Designing a minibinder against a DUF2190 family protein

The target is a DUF2190 family protein from Pseudomonadaceae.

Target sequence: MKTFIQNGDVITVPAPAGGTVSGKLYKVGAIVGVAATSEAAGDPVALKTTGVFELTKTSAQAWAVGDLAYMNPASGILSNASATGLVLVGAVTEVAANPSAVGRVRLNGVSAPAAAS

Starting binder, the first parent sequence: SPIRRVLEGEFDIRDQAFLDALNKELQARYGGTLKGHDRVIALNERIAAAFQRNDKAEVIRLVREFLQ

Predicted structure:
């Protein structure tokens, strides 16, 4: 197939401002994924854009399976509550208690603006 | 409403389902902007800590202070 380039699960992008830390969630434009490595800002980094990841969540927030997961683009911290300025990045795959430090999210790979609540 | 019930002390400090409902109402009413969302997150962290300590009076105080 002439139009196929690669499977797209891992996308190499310039590391965002502040660089990357391996295992953390990042947004570069609309692409959202988990950094495979720690890189300086502007250096190439592989983002894993598909899969289920255990990621930092808002601690005092109970998650249910099927909740939408929203990223604060400044902190990378996930919330199941929509607000203007957050970005939709995936859906919750496992119950997480209030409080809990991490939750499990299946990534969309492409972010979208959160709807105003 | 969970918020009204907190202000009137009409809740059980061990009721996890009530805590979750209170968190949702606060987020829905006050968390629609990024600043509001962050304010509610900070409040809900203090409420969760108070629930863990069985500190009902602190929950009431926190919600009253937030609503001023």

All structures and binding effects described here come from computed models of the complex rather than from measurements.

1. What does Glu45Gln do in the binder's third helix, where Glu45 rests against target Ala60? Prediction: Modelled binding is reduced, and the variant cannot be placed on the target with confidence. Glutamine keeps roughly the same shape, so the negative charge may matter, although a contact with alanine does not explain why.

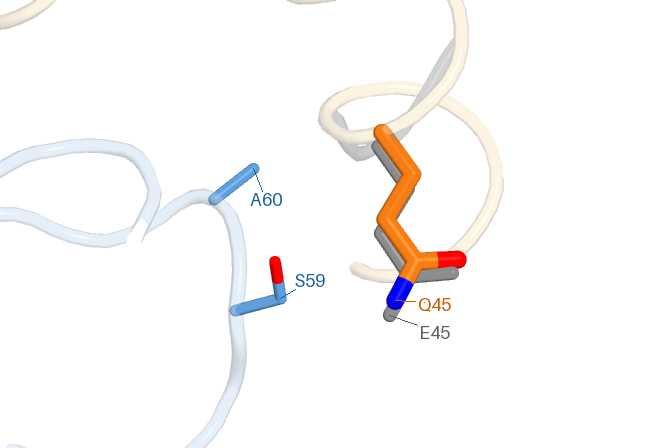
Glu45Gln beside target Ser59 and Ala60, with the old side chain gray, the new one orange and target residues blue. Here and below, any dashes link polar atoms that lie close in one sampled model; the text follows the consensus of the predictions, so the two can differ.

2. Binder Leu19, in the second helix, grazes target Asn98, while binder Glu45 meets target Ala60. How does Leu19Phe + Glu45Ile fare? Prediction: A large predicted loss, with no reliable binding position. The added ring or the lost charge could be responsible, but the two are not separated here.

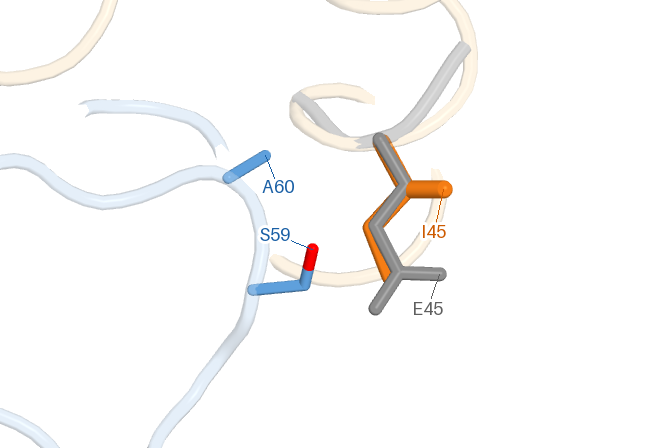
Glu45Ile near target Ser59 and Ala60, with the variant laid onto the parent's pose.

3. What about Gln27Phe + Glu45Arg, which changes the second helix's contact with target Ala81 and the third's with target Ala60? Prediction: Predicted affinity falls sharply, and the binder's placement is uncertain. Reversing the charge may hurt, since every replacement of Glu45 so far removes an acid, but the phenylalanine could also contribute.

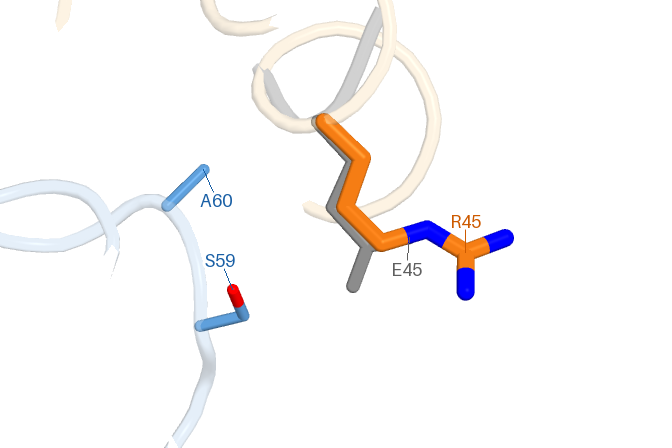
Glu45Arg near target Ser59 and Ala60, overlaid on the parent's pose.

4. In the binder's third helix, Leu34 lies against target Leu86 and shares a backbone hydrogen bond with target Thr84, while Asn44 brushes target Ala60. What follows from Leu34Ile + Asn44Trp? Prediction: Predicted binding is greatly reduced, leaving no trustworthy arrangement to inspect. Either the shifted branch of isoleucine or the bulk of tryptophan might disturb the fit.

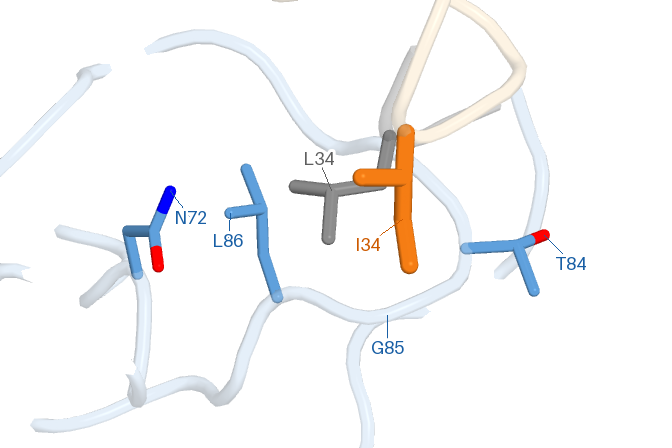
Leu34Ile among target Asn72, Thr84, Gly85 and Leu86, overlaid on the parent's pose.

5. How does Leu34Val alone affect that site beside target Thr84 and Leu86? Prediction: Predicted affinity falls, and the docking is again doubtful. Valine is shorter than leucine and, like isoleucine, branches next to the backbone, which may suit both the packing and the nearby hydrogen bond less well.

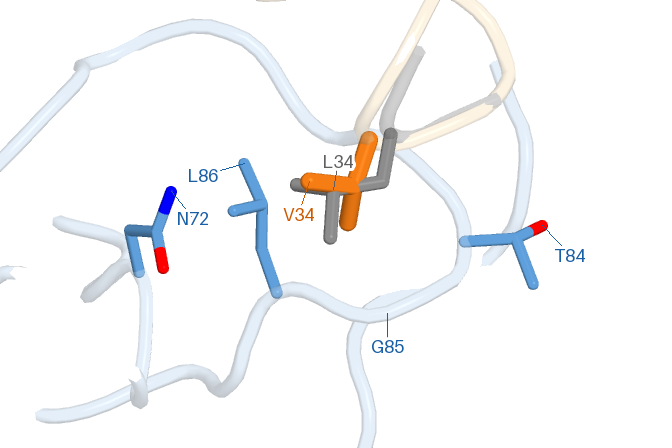
Leu34Val with target Asn72, Thr84, Gly85 and Leu86.

6. Asp20, in the binder's second helix, only just reaches target Ala62 and Asn98. What happens with Asp20Asn? Prediction: Predicted binding is improved, and this variant becomes the parent sequence. Asn20 makes the same faint contacts, so they do not explain the gain. A neutral amide may be easier than a charged acid to shield from water at the interface.

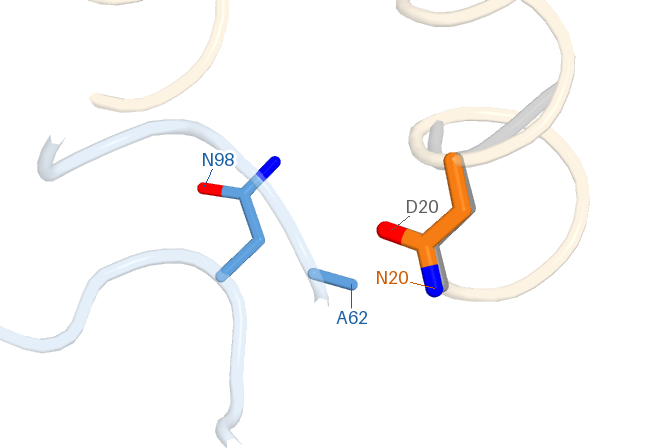
Asp20Asn with target Ala62 and Asn98.

7. Binder Ile41, in the third helix, sits against target Thr58. What is the effect of Ile41Leu? Prediction: A predicted loss. Leu41 still meets Thr58, so no missing contact accounts for it. Because the two side chains are isomers, shape is the likelier cause.

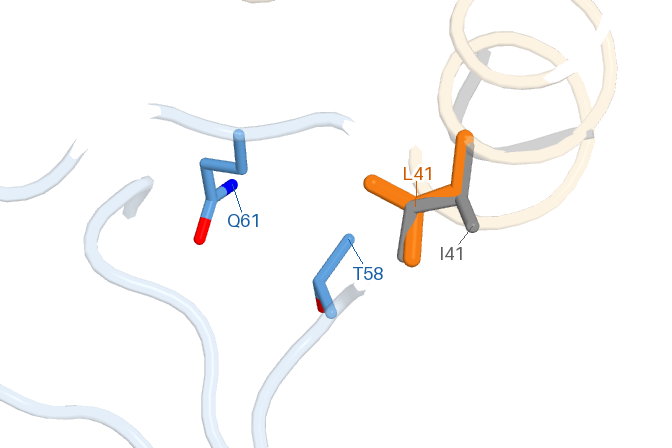
Ile41Leu with target Thr58 and Gln61.

8. What if Ile41Val takes one carbon off the side chain facing target Thr58? Prediction: Predicted binding is essentially unchanged, and the parent sequence keeps Ile41. Valine maintains the contact, suggesting that the extra carbon adds little.

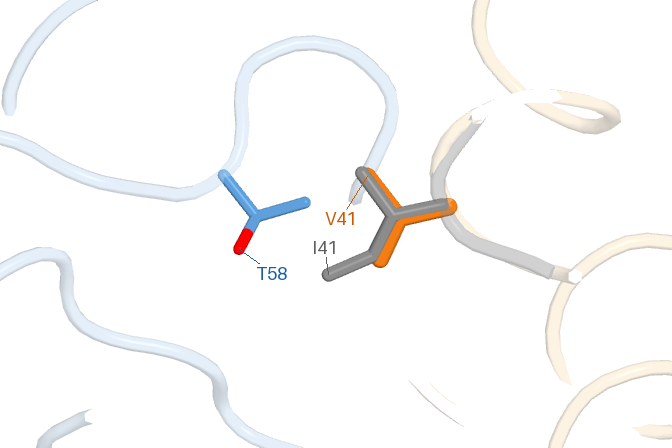
Ile41Val with target Thr58.

9. And if Ile41Lys puts a positive charge at the same contact with target Thr58? Prediction: Modelled affinity falls steeply, and no dependable pose emerges. A long, charged side chain probably fits poorly where the compact isoleucine and valine are accepted.

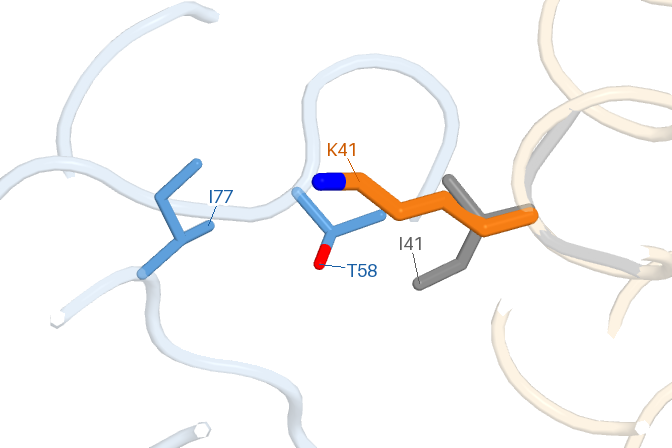
Ile41Lys near target Thr58 and Ile77, overlaid on the parent's pose.

10. Gly31, in the loop between the binder's second and third helices, lightly touches target Ser82 and Ala83. What does Gly31Leu bring? Prediction: The predicted loss is large, and the complex is poorly defined. Glycine allows backbone angles that other residues resist, so leucine may distort the loop or crowd the target, next to the backbone hydrogen bond between binder Gly32 and target Thr84.

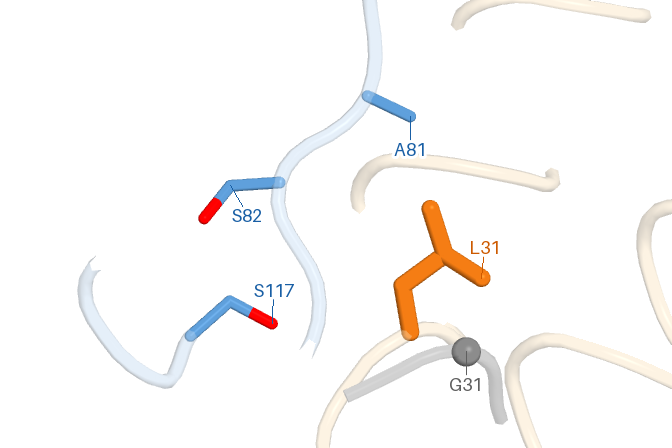
Gly31Leu with target Ala81, Ser82 and Ser117.

11. His37, in the binder's third helix, hydrogen-bonds to target Ser79 and nestles against target Ala83 and Leu86. How does His37Phe compare? Prediction: Expected binding is much reduced, with no convincing placement of the binder. Phenylalanine supplies a flat ring but has no nitrogen to partner the serine hydroxyl, a likely cause of the loss.

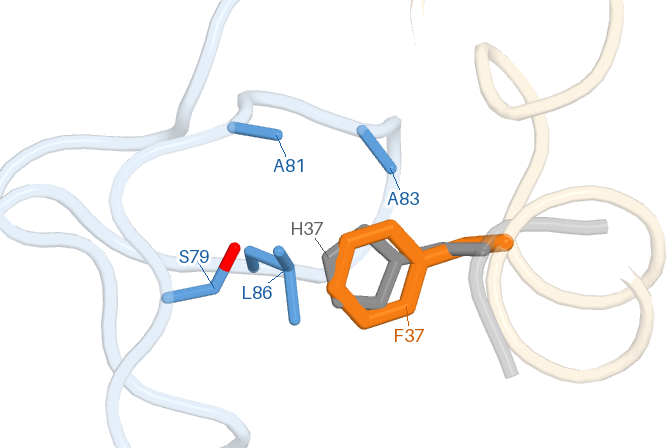
His37Phe with target Ser79, Ala81, Ala83 and Leu86.

12. Binder Gln27 leans on target Ala81 from the second helix. What comes of Gln27Asn? Prediction: Predicted affinity falls. Asn27 still touches Ala81, so the contacts leave the cause open. The same amide on a shorter stalk may sit less comfortably against the target.

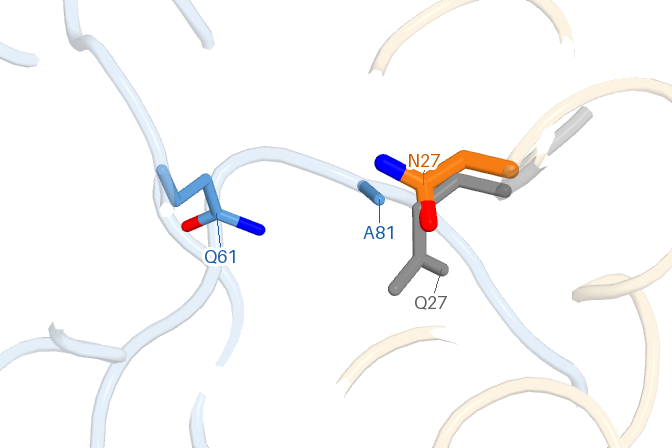
Gln27Asn with target Gln61 and Ala81.

13. On the binder's third helix, Ala42 has no consistent target contact and Ala48 skims target Ala60 and Asn98. What does Ala42Glu + Ala48Val do? Prediction: A large predicted gain, and both edits enter the parent sequence. Val48 fits against target Ala60 and Pro99, while Glu42 finds no steady partner. Elsewhere, binder Asn20 and Asn23 gain hydrogen bonds to target Asn98, the latter also seen in the starting design. Binder His37 bonds to the backbone of target Ala81, and binder Glu45 leaves target Ala60. Valine plausibly fills a small nonpolar space and settles the interface, but neither edit is tested alone.

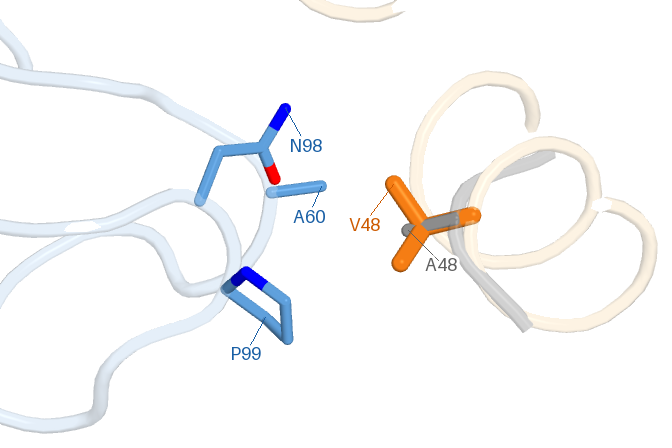
Ala48Val with target Ala60, Asn98 and Pro99.

14. Binder Asp38, also in the third helix, has a glancing contact with target Asn72. What changes with Asp38Glu? Prediction: Predicted affinity rises, and the edit is carried into the parent sequence. Glu38 forms a hydrogen bond with Asn72. The charge is the same, so the benefit probably comes from the reach of one extra methylene group.

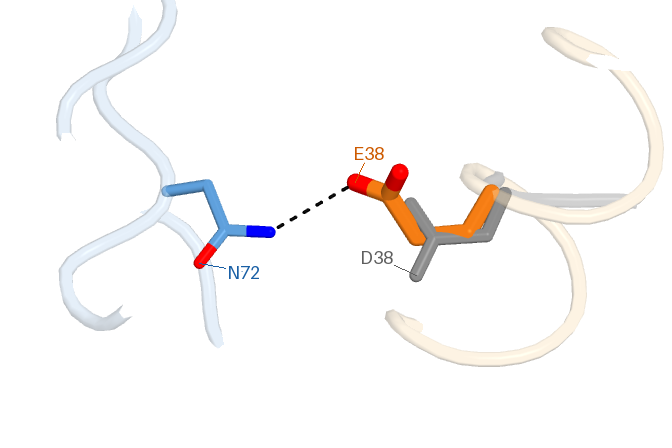
Asp38Glu with target Asn72.

15. With binder Val48 now against target Ala60 and Pro99, how does Val48Tyr fare? Prediction: Computed binding is strongly reduced. Tyr48 keeps Pro99 but loses Ala60, and binder Asn23 no longer bonds to target Asn98. The ring seems too big for this site and may push neighboring contacts apart.

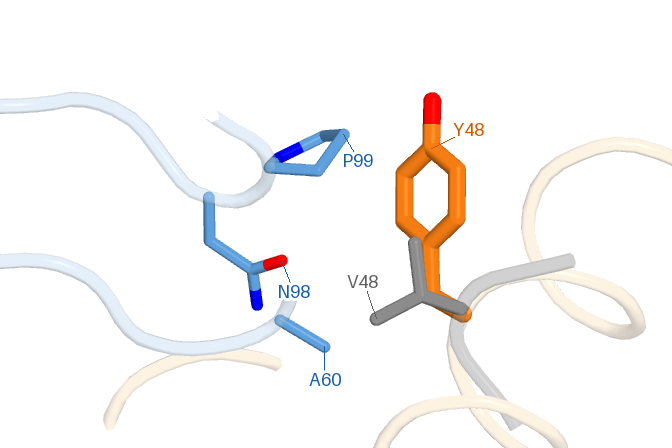
Val48Tyr with target Ala60, Asn98 and Pro99.

16. In the current parent sequence, His37 bonds to target Ser79 and touches target Ala81, Ala83 and Leu86. What does His37Phe do in this setting? Prediction: A predicted loss. Phe37 lies against target Ser79, Ala83 and Leu86, but the hydrogen bond and the Ala81 contact are gone, and binder Leu34 parts from target Leu86. Losses in two backgrounds suggest that this site needs the polarity of histidine as well as its ring.

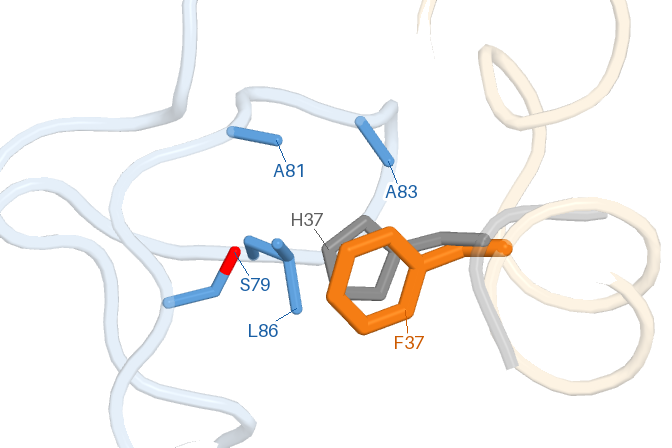
His37Phe beside target Ser79, Ala81, Ala83 and Leu86.

17. What happens when Ile41Asn sets a polar amide where the binder's isoleucine meets target Thr58? Prediction: Predicted binding holds about level, and Ile41 stays in the parent sequence. Asn41 preserves the contact. With valine and asparagine tolerated but leucine and lysine disfavored, size and shape appear to count for more than hydrophobicity here.

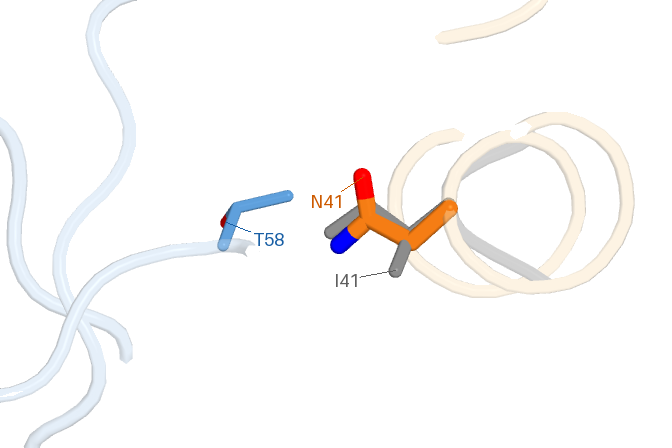
Ile41Asn with target Thr58.

18. How does Val48Trp play out at the binder's contact with target Ala60 and Pro99? Prediction: Predicted affinity falls a long way. Like tyrosine, tryptophan retains only Pro99, and the bond from binder Asn23 to target Asn98 disappears. The repeated pattern points to excess bulk.

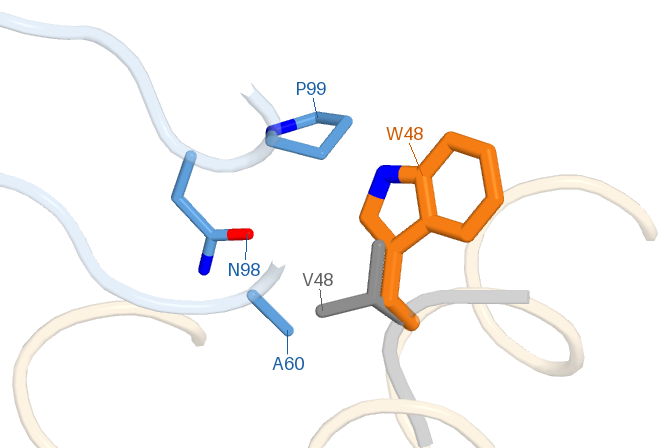
Val48Trp with target Ala60, Asn98 and Pro99.

19. Binder loop residue Thr33 grazes target Ala83 and Thr84, while binder Val48 contacts target Ala60 and Pro99. What results from Thr33Tyr + Val48Tyr? Prediction: A large predicted loss. Tyr33 settles against Thr84, but Tyr48 again holds only Pro99. Val48Tyr is heavily penalized alone and could account for the result, leaving the effect of Thr33Tyr unknown.

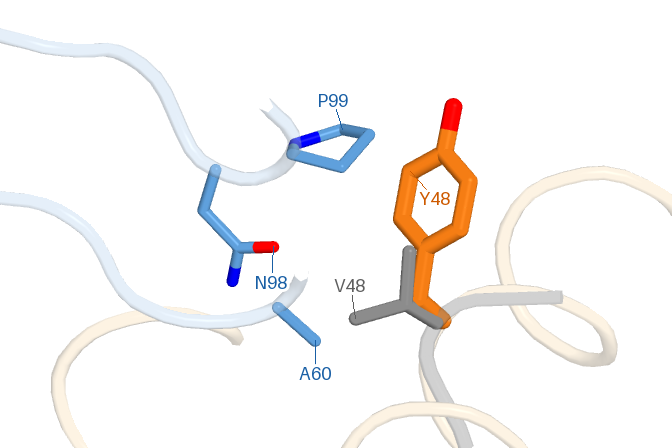
Val48Tyr beside target Ala60, Asn98 and Pro99.

The best design overall is variant 14, which carries Asp20Asn + Asp38Glu + Ala42Glu + Ala48Val. Its predicted binding is greatly improved over the start, and its interface is modelled with confidence.

Final sequence: SPIRRVLEGEFDIRDQAFLNALNKELQARYGGTLKGHERVIELNERIVAAFQRNDKAEVIRLVREFLQ

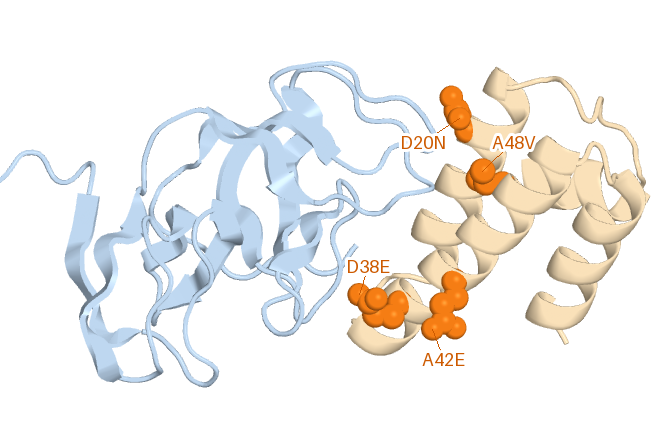
The whole final complex, with the target pale blue, the binder pale orange and side chains that differ from the start as orange spheres.

The predictions favor a binder that surrounds target Asn98 with neutral amides: binder Gln16 bonds to its backbone, and binder Asn20 and Asn23 also hydrogen-bond to it. Nearby, they favor a modest nonpolar side chain at binder position 48, with valine touching target Ala60 and Pro99, although its gain comes paired with Ala42Glu.

Elsewhere, the backbones of binder Gly32 and Leu34 pair with target Thr84. Around that anchor, the preferred binder residues are glycine at 31, leucine at 34 against target Leu86, glutamine at 27 against target Ala81, histidine at 37 to bond with target Ser79, and glutamate at 38 to reach target Asn72. Binder position 41 accepts isoleucine, valine or asparagine against target Thr58.

In the binder, the predictions argue against large aromatic rings at 48, leucine or lysine at 41, leucine at 31, phenylalanine at 37, and shorter side chains at 27, 34 or 38. They also favor keeping Glu45, though its replacements are tried only in the starting design, while it still touches the target.